The target is UPF0235 protein GF368_00530: MSEIKPLQNGIMVTIKVKPNSPKFKIEREKNRIIVNCQSPPEDNQANKEIIKELENLTRRKVKIVRGLTSKKKSIIIHNITEKEFEELIS

The starting antibody Fv, with VH and VL each numbered sequentially: VH: QVQLVQSGAEVKKPGASVKVSCKASGYTDTDYLMNWVRQAPGQGLEWMGDILMANNETQYDKKFQGRVTMTRDTSISTAYMELSRLRSDDTAVYYCARQPVEDVLNAGLDVWGQGTTVTVSS VL: DIQMTQSPSFLSASVGDRVTITCRASQGRSYFLAWYQQKPEKAPKRLIYAKSKLSSGVPSRFSGSGSGTEFTLTISSLQPEDFATYYCQQHRGDLITFGQGTKLEIK

Co-folded model of the target and the binder:
Amino acid sequence: MSEIKPLQNGIMVTIKVKPNSPKFKIEREKNRIIVNCQSPPEDNQANKEIIKELENLTRRKVKIVRGLTSKKKSIIIHNITEKEFEELIS
Amino acid sequence: QVQLVQSGAEVKKPGASVKVSCKASGYTDTDYLMNWVRQAPGQGLEWMGDILMANNETQYDKKFQGRVTMTRDTSISTAYMELSRLRSDDTAVYYCARQPVEDVLNAGLDVWGQGTTVTVSS
Amino acid sequence: DIQMTQSPSFLSASVGDRVTITCRASQGRSYFLAWYQQKPEKAPKRLIYAKSKLSSGVPSRFSGSGSGTEFTLTISSLQPEDFATYYCQQHRGDLITFGQGTKLEIK
Repeated sequence: MSEIKPLQNGIMVTIKVKPNSPKFKIEREKNRIIVNCQSPPEDNQANKEIIKELENLTRRKVKIVRGLTSKKKSIIIHNITEKEFEELIS
Repeated sequence: QVQLVQSGAEVKKPGASVKVSCKASGYTDTDYLMNWVRQAPGQGLEWMGDILMANNETQYDKKFQGRVTMTRDTSISTAYMELSRLRSDDTAVYYCARQPVEDVLNAGLDVWGQGTTVTVSS
Repeated sequence: DIQMTQSPSFLSASVGDRVTITCRASQGRSYFLAWYQQKPEKAPKRLIYAKSKLSSGVPSRFSGSGSGTEFTLTISSLQPEDFATYYCQQHRGDLITFGQGTKLEIK
């Protein structure tokens, strides 16, 4: 099942978060998108980093819609296609 | 300002179904979760489930799985909750409540509908 | 399943009193904790979100604090309009759980 799905005005991306990493990095692992965050998971820190870094990468508005306290998260990225996003993370 | 307006009171017999609507005004995005919460007379708040307005993804509390269906029609900014095979202990006020997803620090249910009373009389 | 336990279940206090309501989670770290006020025949209203942030229009006499599994709602100087039932709520993943409620009566 695809981890990137189209929406009417953007995409929805399912990610797995690894907090406390040495560098922010997006990796693909089989059928999963792994987001390595430098921040710890406490007090919403990893979530803030994910939004900041994905907005920097895509130049689009980014929101976490599910998994606020979970390592598995659903994210909406506005005004971007699946193909465009796949190219940015490849 | 976002407002949530729910459909009117319902009286049902055991075994019937009820479908409650919740219309959002003042907000056109679909990247929020609409939650449904009920409150039996004299009781506390009970979360039933939610629906992501953007793509119709739902999750339900296990107590209601198999009896509840949450849907939406984004063209009219409306969410629906349908509860089937009603029993007398389903008598409650049913609320819709918005969970915003703009800032990750803004968790919780920021806007509530006025409530819909559902009475199941045997 | 996550359980939220509020204490006390009932509270009677005088205008001007400092009131504290406690909410304890059965598990873990609940940093998306919220507090709601509900008056009779009305929908709940969010007072506090993210443990300690005041919702718009909520008087500054309301405050939230806590960490780990234990959280408090404080009313620094109780007013007559504060008669209500109070609920805490947390997120664990995508799930929402409410406390059983604290009914606050004014003496």

All structures and outcomes here are computed rather than measured, so every statement about binding is a prediction.

After VH L52F, VH V104G and VL F32Y, does the antibody bind the target more or less avidly?

Result: More avidly, the prediction suggests, and this design becomes the reference. VH F52 keeps leucine's contacts with target M12 and V65 and also reaches I76. VL Y32 packs as phenylalanine did, but now carries a hydroxyl and hydrogen-bonds to target N44 and N47. VH G104 gives up most of valine's packing around target I51 and I64, so the gains presumably outweigh that loss.

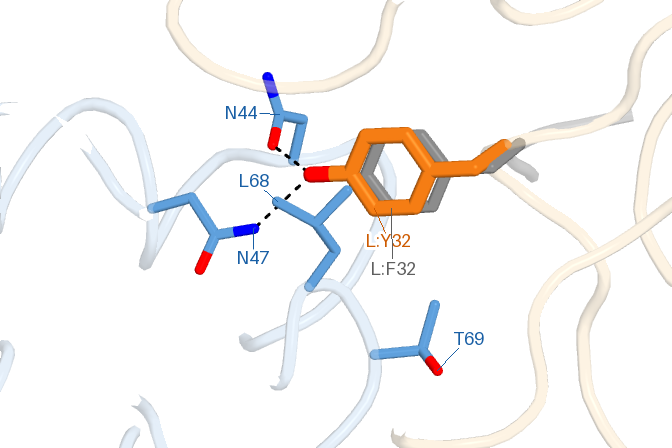
VL F32Y beside target N44, N47, L68 and T69, with the old side chain gray, the new one orange and target residues blue. Throughout, dashed lines are the polar contacts of just the one model drawn; only those that persist from model to model count as bonds in the text.

What do VH G104R, VL Y32L and VL D94L do to affinity?

Result: They lower predicted affinity sharply. Leucines cannot make the side-chain hydrogen bonds from VL Y32 to target N44 and N47, or from VL D94 to the target G67 backbone. The complex cannot be modelled reliably, however, so the cause is uncertain.

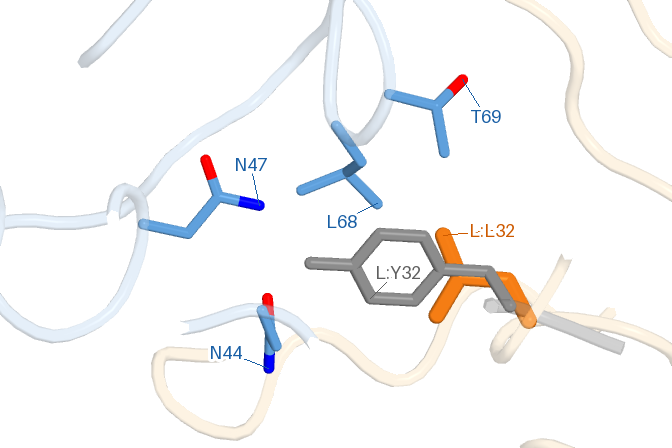
VL Y32L beside target N44, N47, L68 and T69.

Are VH Q59D, VH L105Q and VL Y31R expected to enhance or reduce affinity?

Result: They are expected to reduce it. The shorter VH D59 only grazes target R66, which glutamine packed against. The other two positions keep similar contacts, while VL R29 loses its packing on target E42. Either loss may contribute.

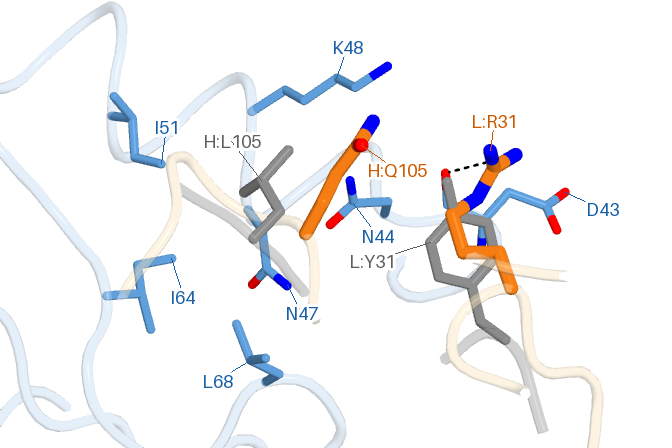
VL Y31R and VH L105Q near target D43, N44 and K48.

True or false: VH E57D, VL Y32S and VL D94Y strengthen binding.

Result: False; predicted binding is essentially unchanged, and the reference stays. The small VL S32 forfeits tyrosine's hydrogen bonds and most of its packing. Meanwhile VL Y94 spreads over target R66, G67, K72 and K73 and hydrogen-bonds to S74, and VH D57 adds a salt bridge to target R66. Gains and losses plausibly cancel.

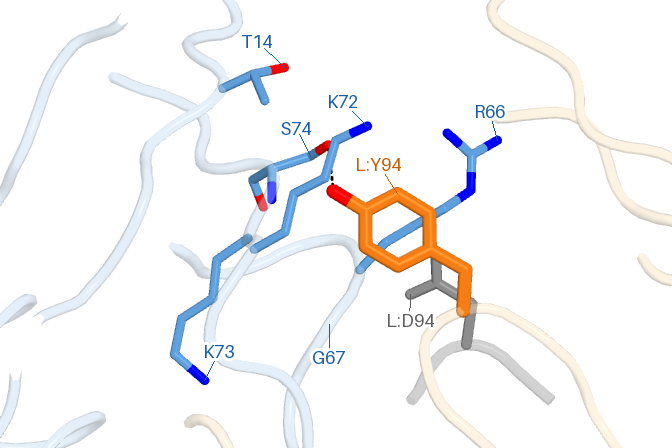
VL D94Y beside target R66, G67, K72, K73 and S74.

Does VH L33H undermine what the reference already does well?

Result: Yes, severely, according to the prediction. Leucine only brushes target V65 and R66, whereas histidine packs against V65 and hydrogen-bonds to its backbone. Yet VH D31 loses its contact with target I76 and its bond to H78, and VH N55 leaves target M12. Accommodating the polar ring may disturb its neighbours.

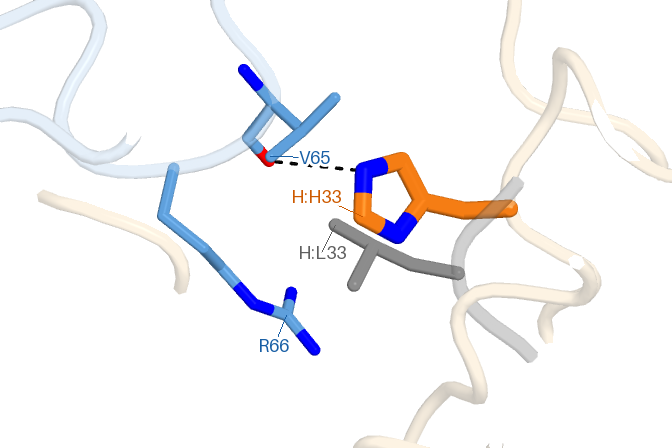
VH L33H beside target V65 and R66.

With VH L33Q, VH Q59E and VL R29N, is binding more or less avid?

Result: Less avid, as modelled. VH Q33 and E59 merely skim target R66, and VL N29 loses arginine's salt bridge to target E42. The antibody shifts, picking up other contacts but breaking the links from VH D31 to target K63, I76 and H78.

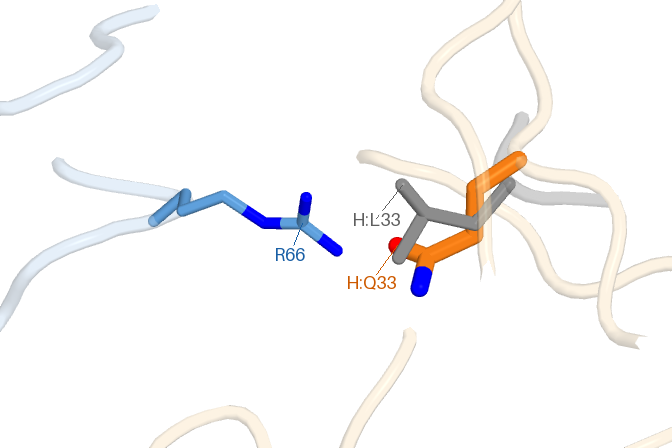
VH L33Q beside target R66, with the old binder laid onto the new pose.

What happens to affinity with VH L33W, VH F52W and VH L105E?

Result: It is predicted to fall. VH W33 rests against target V65 and R66, and VH E105 gains hydrogen bonds to the nearby target backbone. But VH W52 trades target V65 and I76 for L7, the antibody moves, and VH D31 again loses its polar links. Two bulky rings may be too much for the original fit.

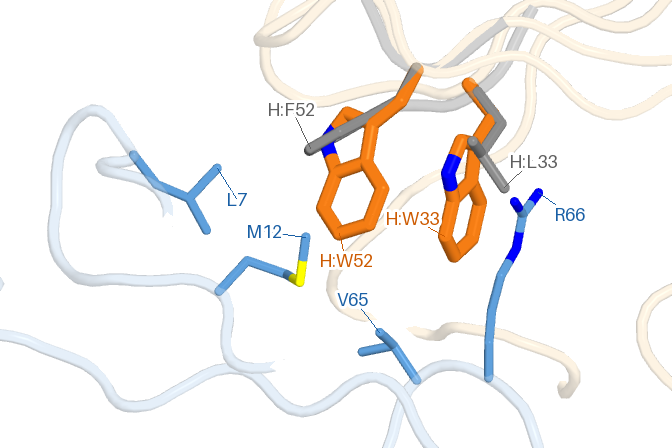
VH F52W and L33W near target L7, M12, V65 and R66, with the old binder laid onto the new pose.

Would you expect VH D50E, VH N106D and VL Y31D to enhance or reduce affinity?

Result: A large reduction is expected. VH E50 keeps the salt bridge to target R66, and VH D106 still meets target L68. VL D31, however, replaces a ring lying against target D43 and N44 with a negative charge close to D43. Repulsion is a likely cause, though this mutation is not tested alone.

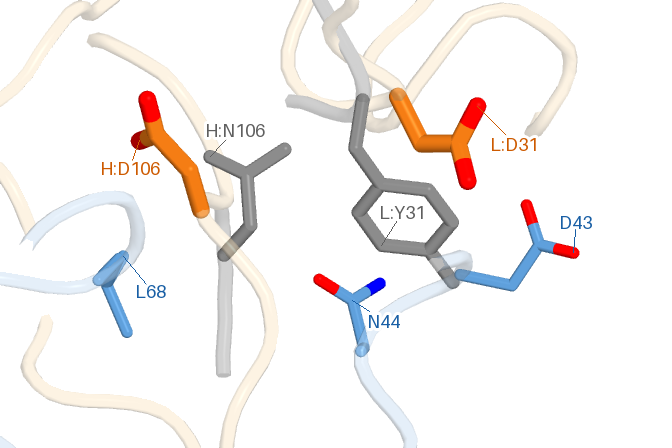
VL Y31D and VH N106D near target D43, N44 and L68.

True or false: VH L33R strengthens binding.

Result: False; computed binding gets much weaker. Like histidine, arginine hydrogen-bonds to the target V65 backbone, but it also brings positive charge close to target R66. Both single mutations suggest that a new hydrogen bond does not repay replacing this nonpolar leucine.

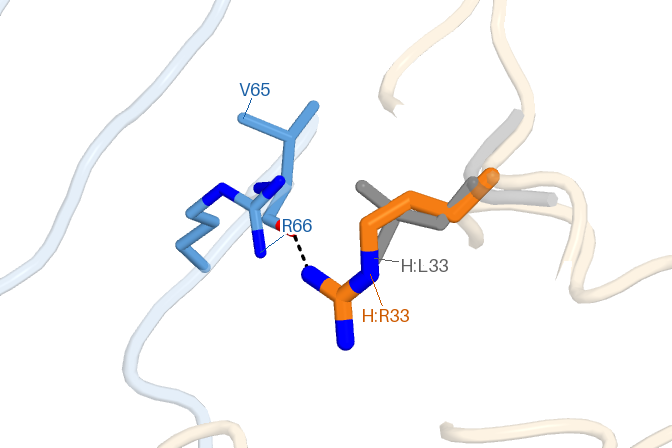
VH L33R beside target V65 and R66.

Do VH G104N, VL Y31T and VL Y32F undermine the reference?

Result: No, the design keeps pace in the prediction, without replacing it. VL T31 loses steady contact with the target, and VL F32 loses the hydrogen bonds to target N44 and N47 while still covering L68 and T69. A new bond from the VH N104 backbone to target N44 may compensate.

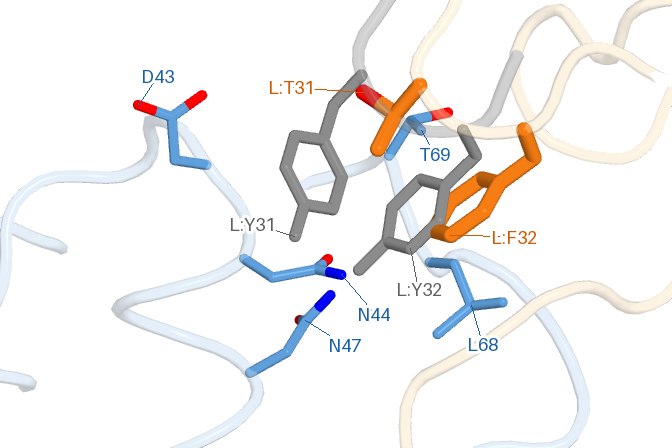
VL Y32F and Y31T near target D43, N44, N47, L68 and T69.

After VH L33I, VH I51L and VH G104R, does the antibody bind more or less avidly?

Result: Less avidly, by prediction. VH I33 packs against target V65, VH L51 remains marginal, and VH R104 finds no lasting partner. VH D31 loses target I76, but that also happens in designs that keep pace, so the contacts do not clearly explain the decline.

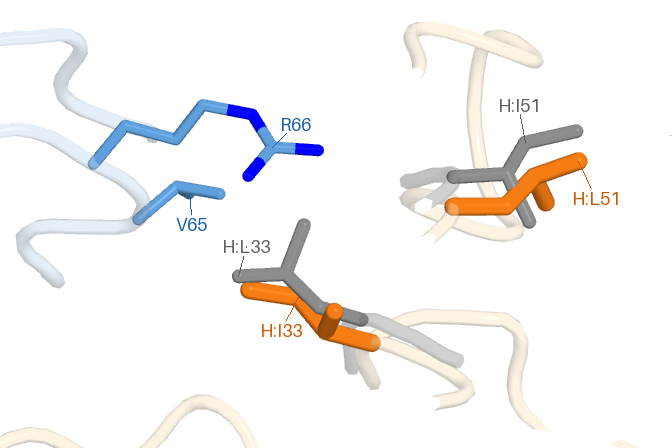
VH L33I and I51L near target V65 and R66.

What does VH E102Y do to affinity?

Result: It raises predicted affinity greatly, giving a new reference. Glutamate had no stable contact, whereas tyrosine lies against target I51, I64 and L68, hydrogen-bonds to N44 and pairs backbone to backbone with I64. Its ring seems well suited to this hydrophobic patch with a polar rim, which VH V104 contacted in the starting design.

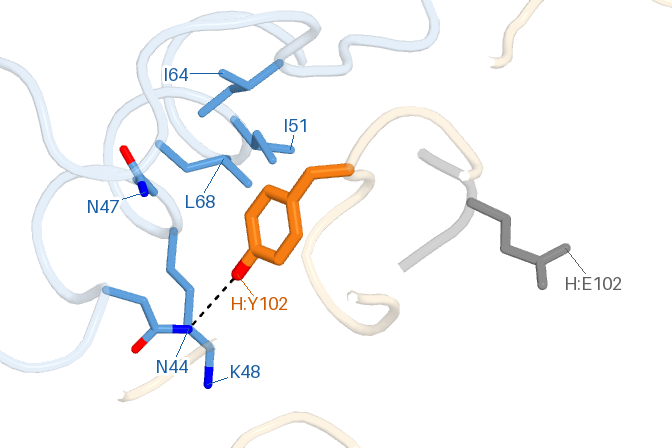
VH E102Y beside target N44, I51, I64 and L68, with the old binder laid onto the new pose.

Are VH V101L, VH Y102D and VL Y31R expected to be affinity-enhancing or affinity-reducing?

Result: They are expected to be reducing. VH D102 loses all of tyrosine's steady contacts, consistent with an acid being ill suited to that patch. VH L101 also lets go of target I64, and VL R31 swaps target D43 and N44 for P41 and T69, so the cost may be shared.

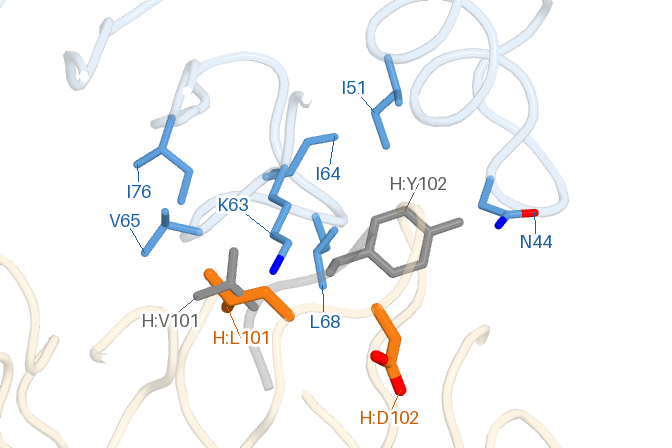
VH Y102D and V101L near target N44, I51, K63, I64, V65 and L68.

True or false: VL R29N strengthens binding.

Result: False; modelled binding is about the same, and the reference stays. Asparagine gives up the salt bridge to target E42 for glancing contacts, while VL Y32 gains a hydrogen bond to target N44. That bridge appears dispensable.

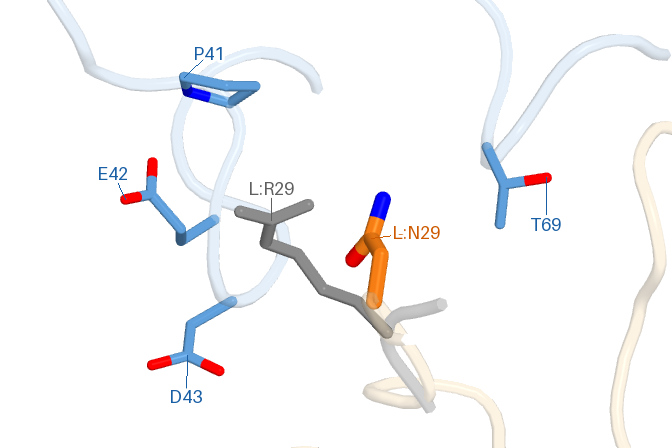
VL R29N near target P41, E42, D43 and T69.

Do VH N106D, VL R29V and VL R92G undermine what the reference does well?

Result: No, they are predicted to build on it, and this design becomes the reference. VL R92 hardly reached target T69, but glycine hydrogen-bonds to it twice through its backbone, replacing a bond from VL G93. Removing the side chain may let the loop settle closer. VL V29 drops the bridge to target E42, and VH position 106 has no steady contact before or after, but no mutation can take sole credit.

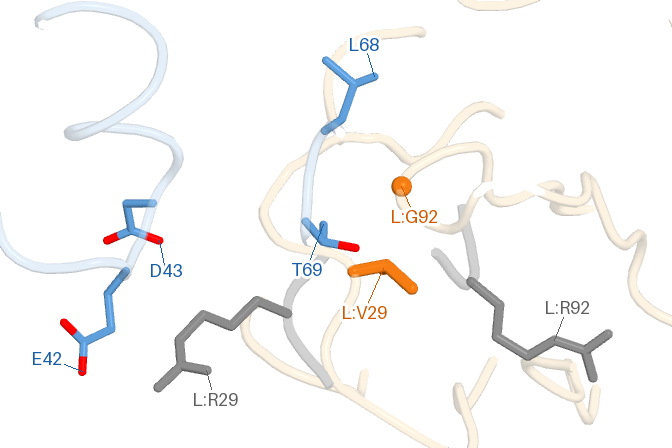
VL R29V and R92G near target E42, D43, L68 and T69.

After VH D103R, VL Y31F and VL Y32R, is binding more or less avid?

Result: Far less avid, the prediction indicates. Replacing both VL tyrosines removes their hydrogen bonds to target N44 and N47 and nearly all their packing. VH R103 retains little contact with target K63, whose charge it now shares. The antibody shifts, and VH D31 loses target K63 and H78.

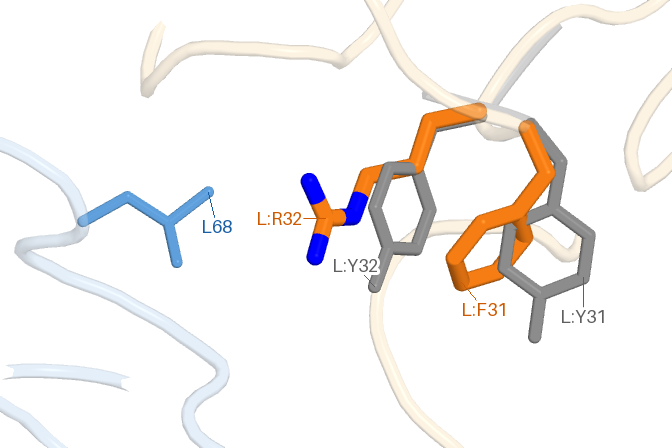
VL Y32R and Y31F near target L68, with the old binder laid onto the new pose.

The best design overall carries VH L52F, E102Y, V104G and N106D with VL R29V, F32Y and R92G, and is predicted to bind far better than the start.

Its sequence: VH: QVQLVQSGAEVKKPGASVKVSCKASGYTDTDYLMNWVRQAPGQGLEWMGDIFMANNETQYDKKFQGRVTMTRDTSISTAYMELSRLRSDDTAVYYCARQPVYDGLDAGLDVWGQGTTVTVSS VL: DIQMTQSPSFLSASVGDRVTITCRASQGVSYYLAWYQQKPEKAPKRLIYAKSKLSSGVPSRFSGSGSGTEFTLTISSLQPEDFATYYCQQHGGDLITFGQGTKLEIK

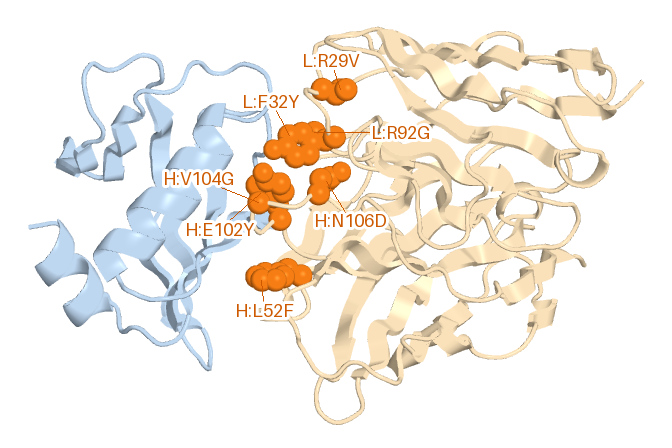
The final complex, with the target pale blue, the antibody pale orange and side chains that differ from the start as orange spheres.

Against this target, the predictions most clearly favor tyrosine at VH 102, covering target I51, I64 and L68 while bonding to N44. They also favor, in combination with other mutations, phenylalanine at VH 52 against target M12, V65 and I76, and glycine at VL 92 beside target T69. Tyrosines at VL 31 and 32 engage target N44 and N47, though some replacements are tolerated alongside new contacts elsewhere. Acids meet the target's basic residues: VH D31 pairs with target K63, and VH D50 and E57 with target R66.

The predictions favor keeping leucine at VH 33, especially over histidine or arginine, and avoiding acids at VH 102. Less certainly, they disfavor charged residues at VL 31, arginine at VH 104, and changes that pull VH D31 away from target K63 and H78.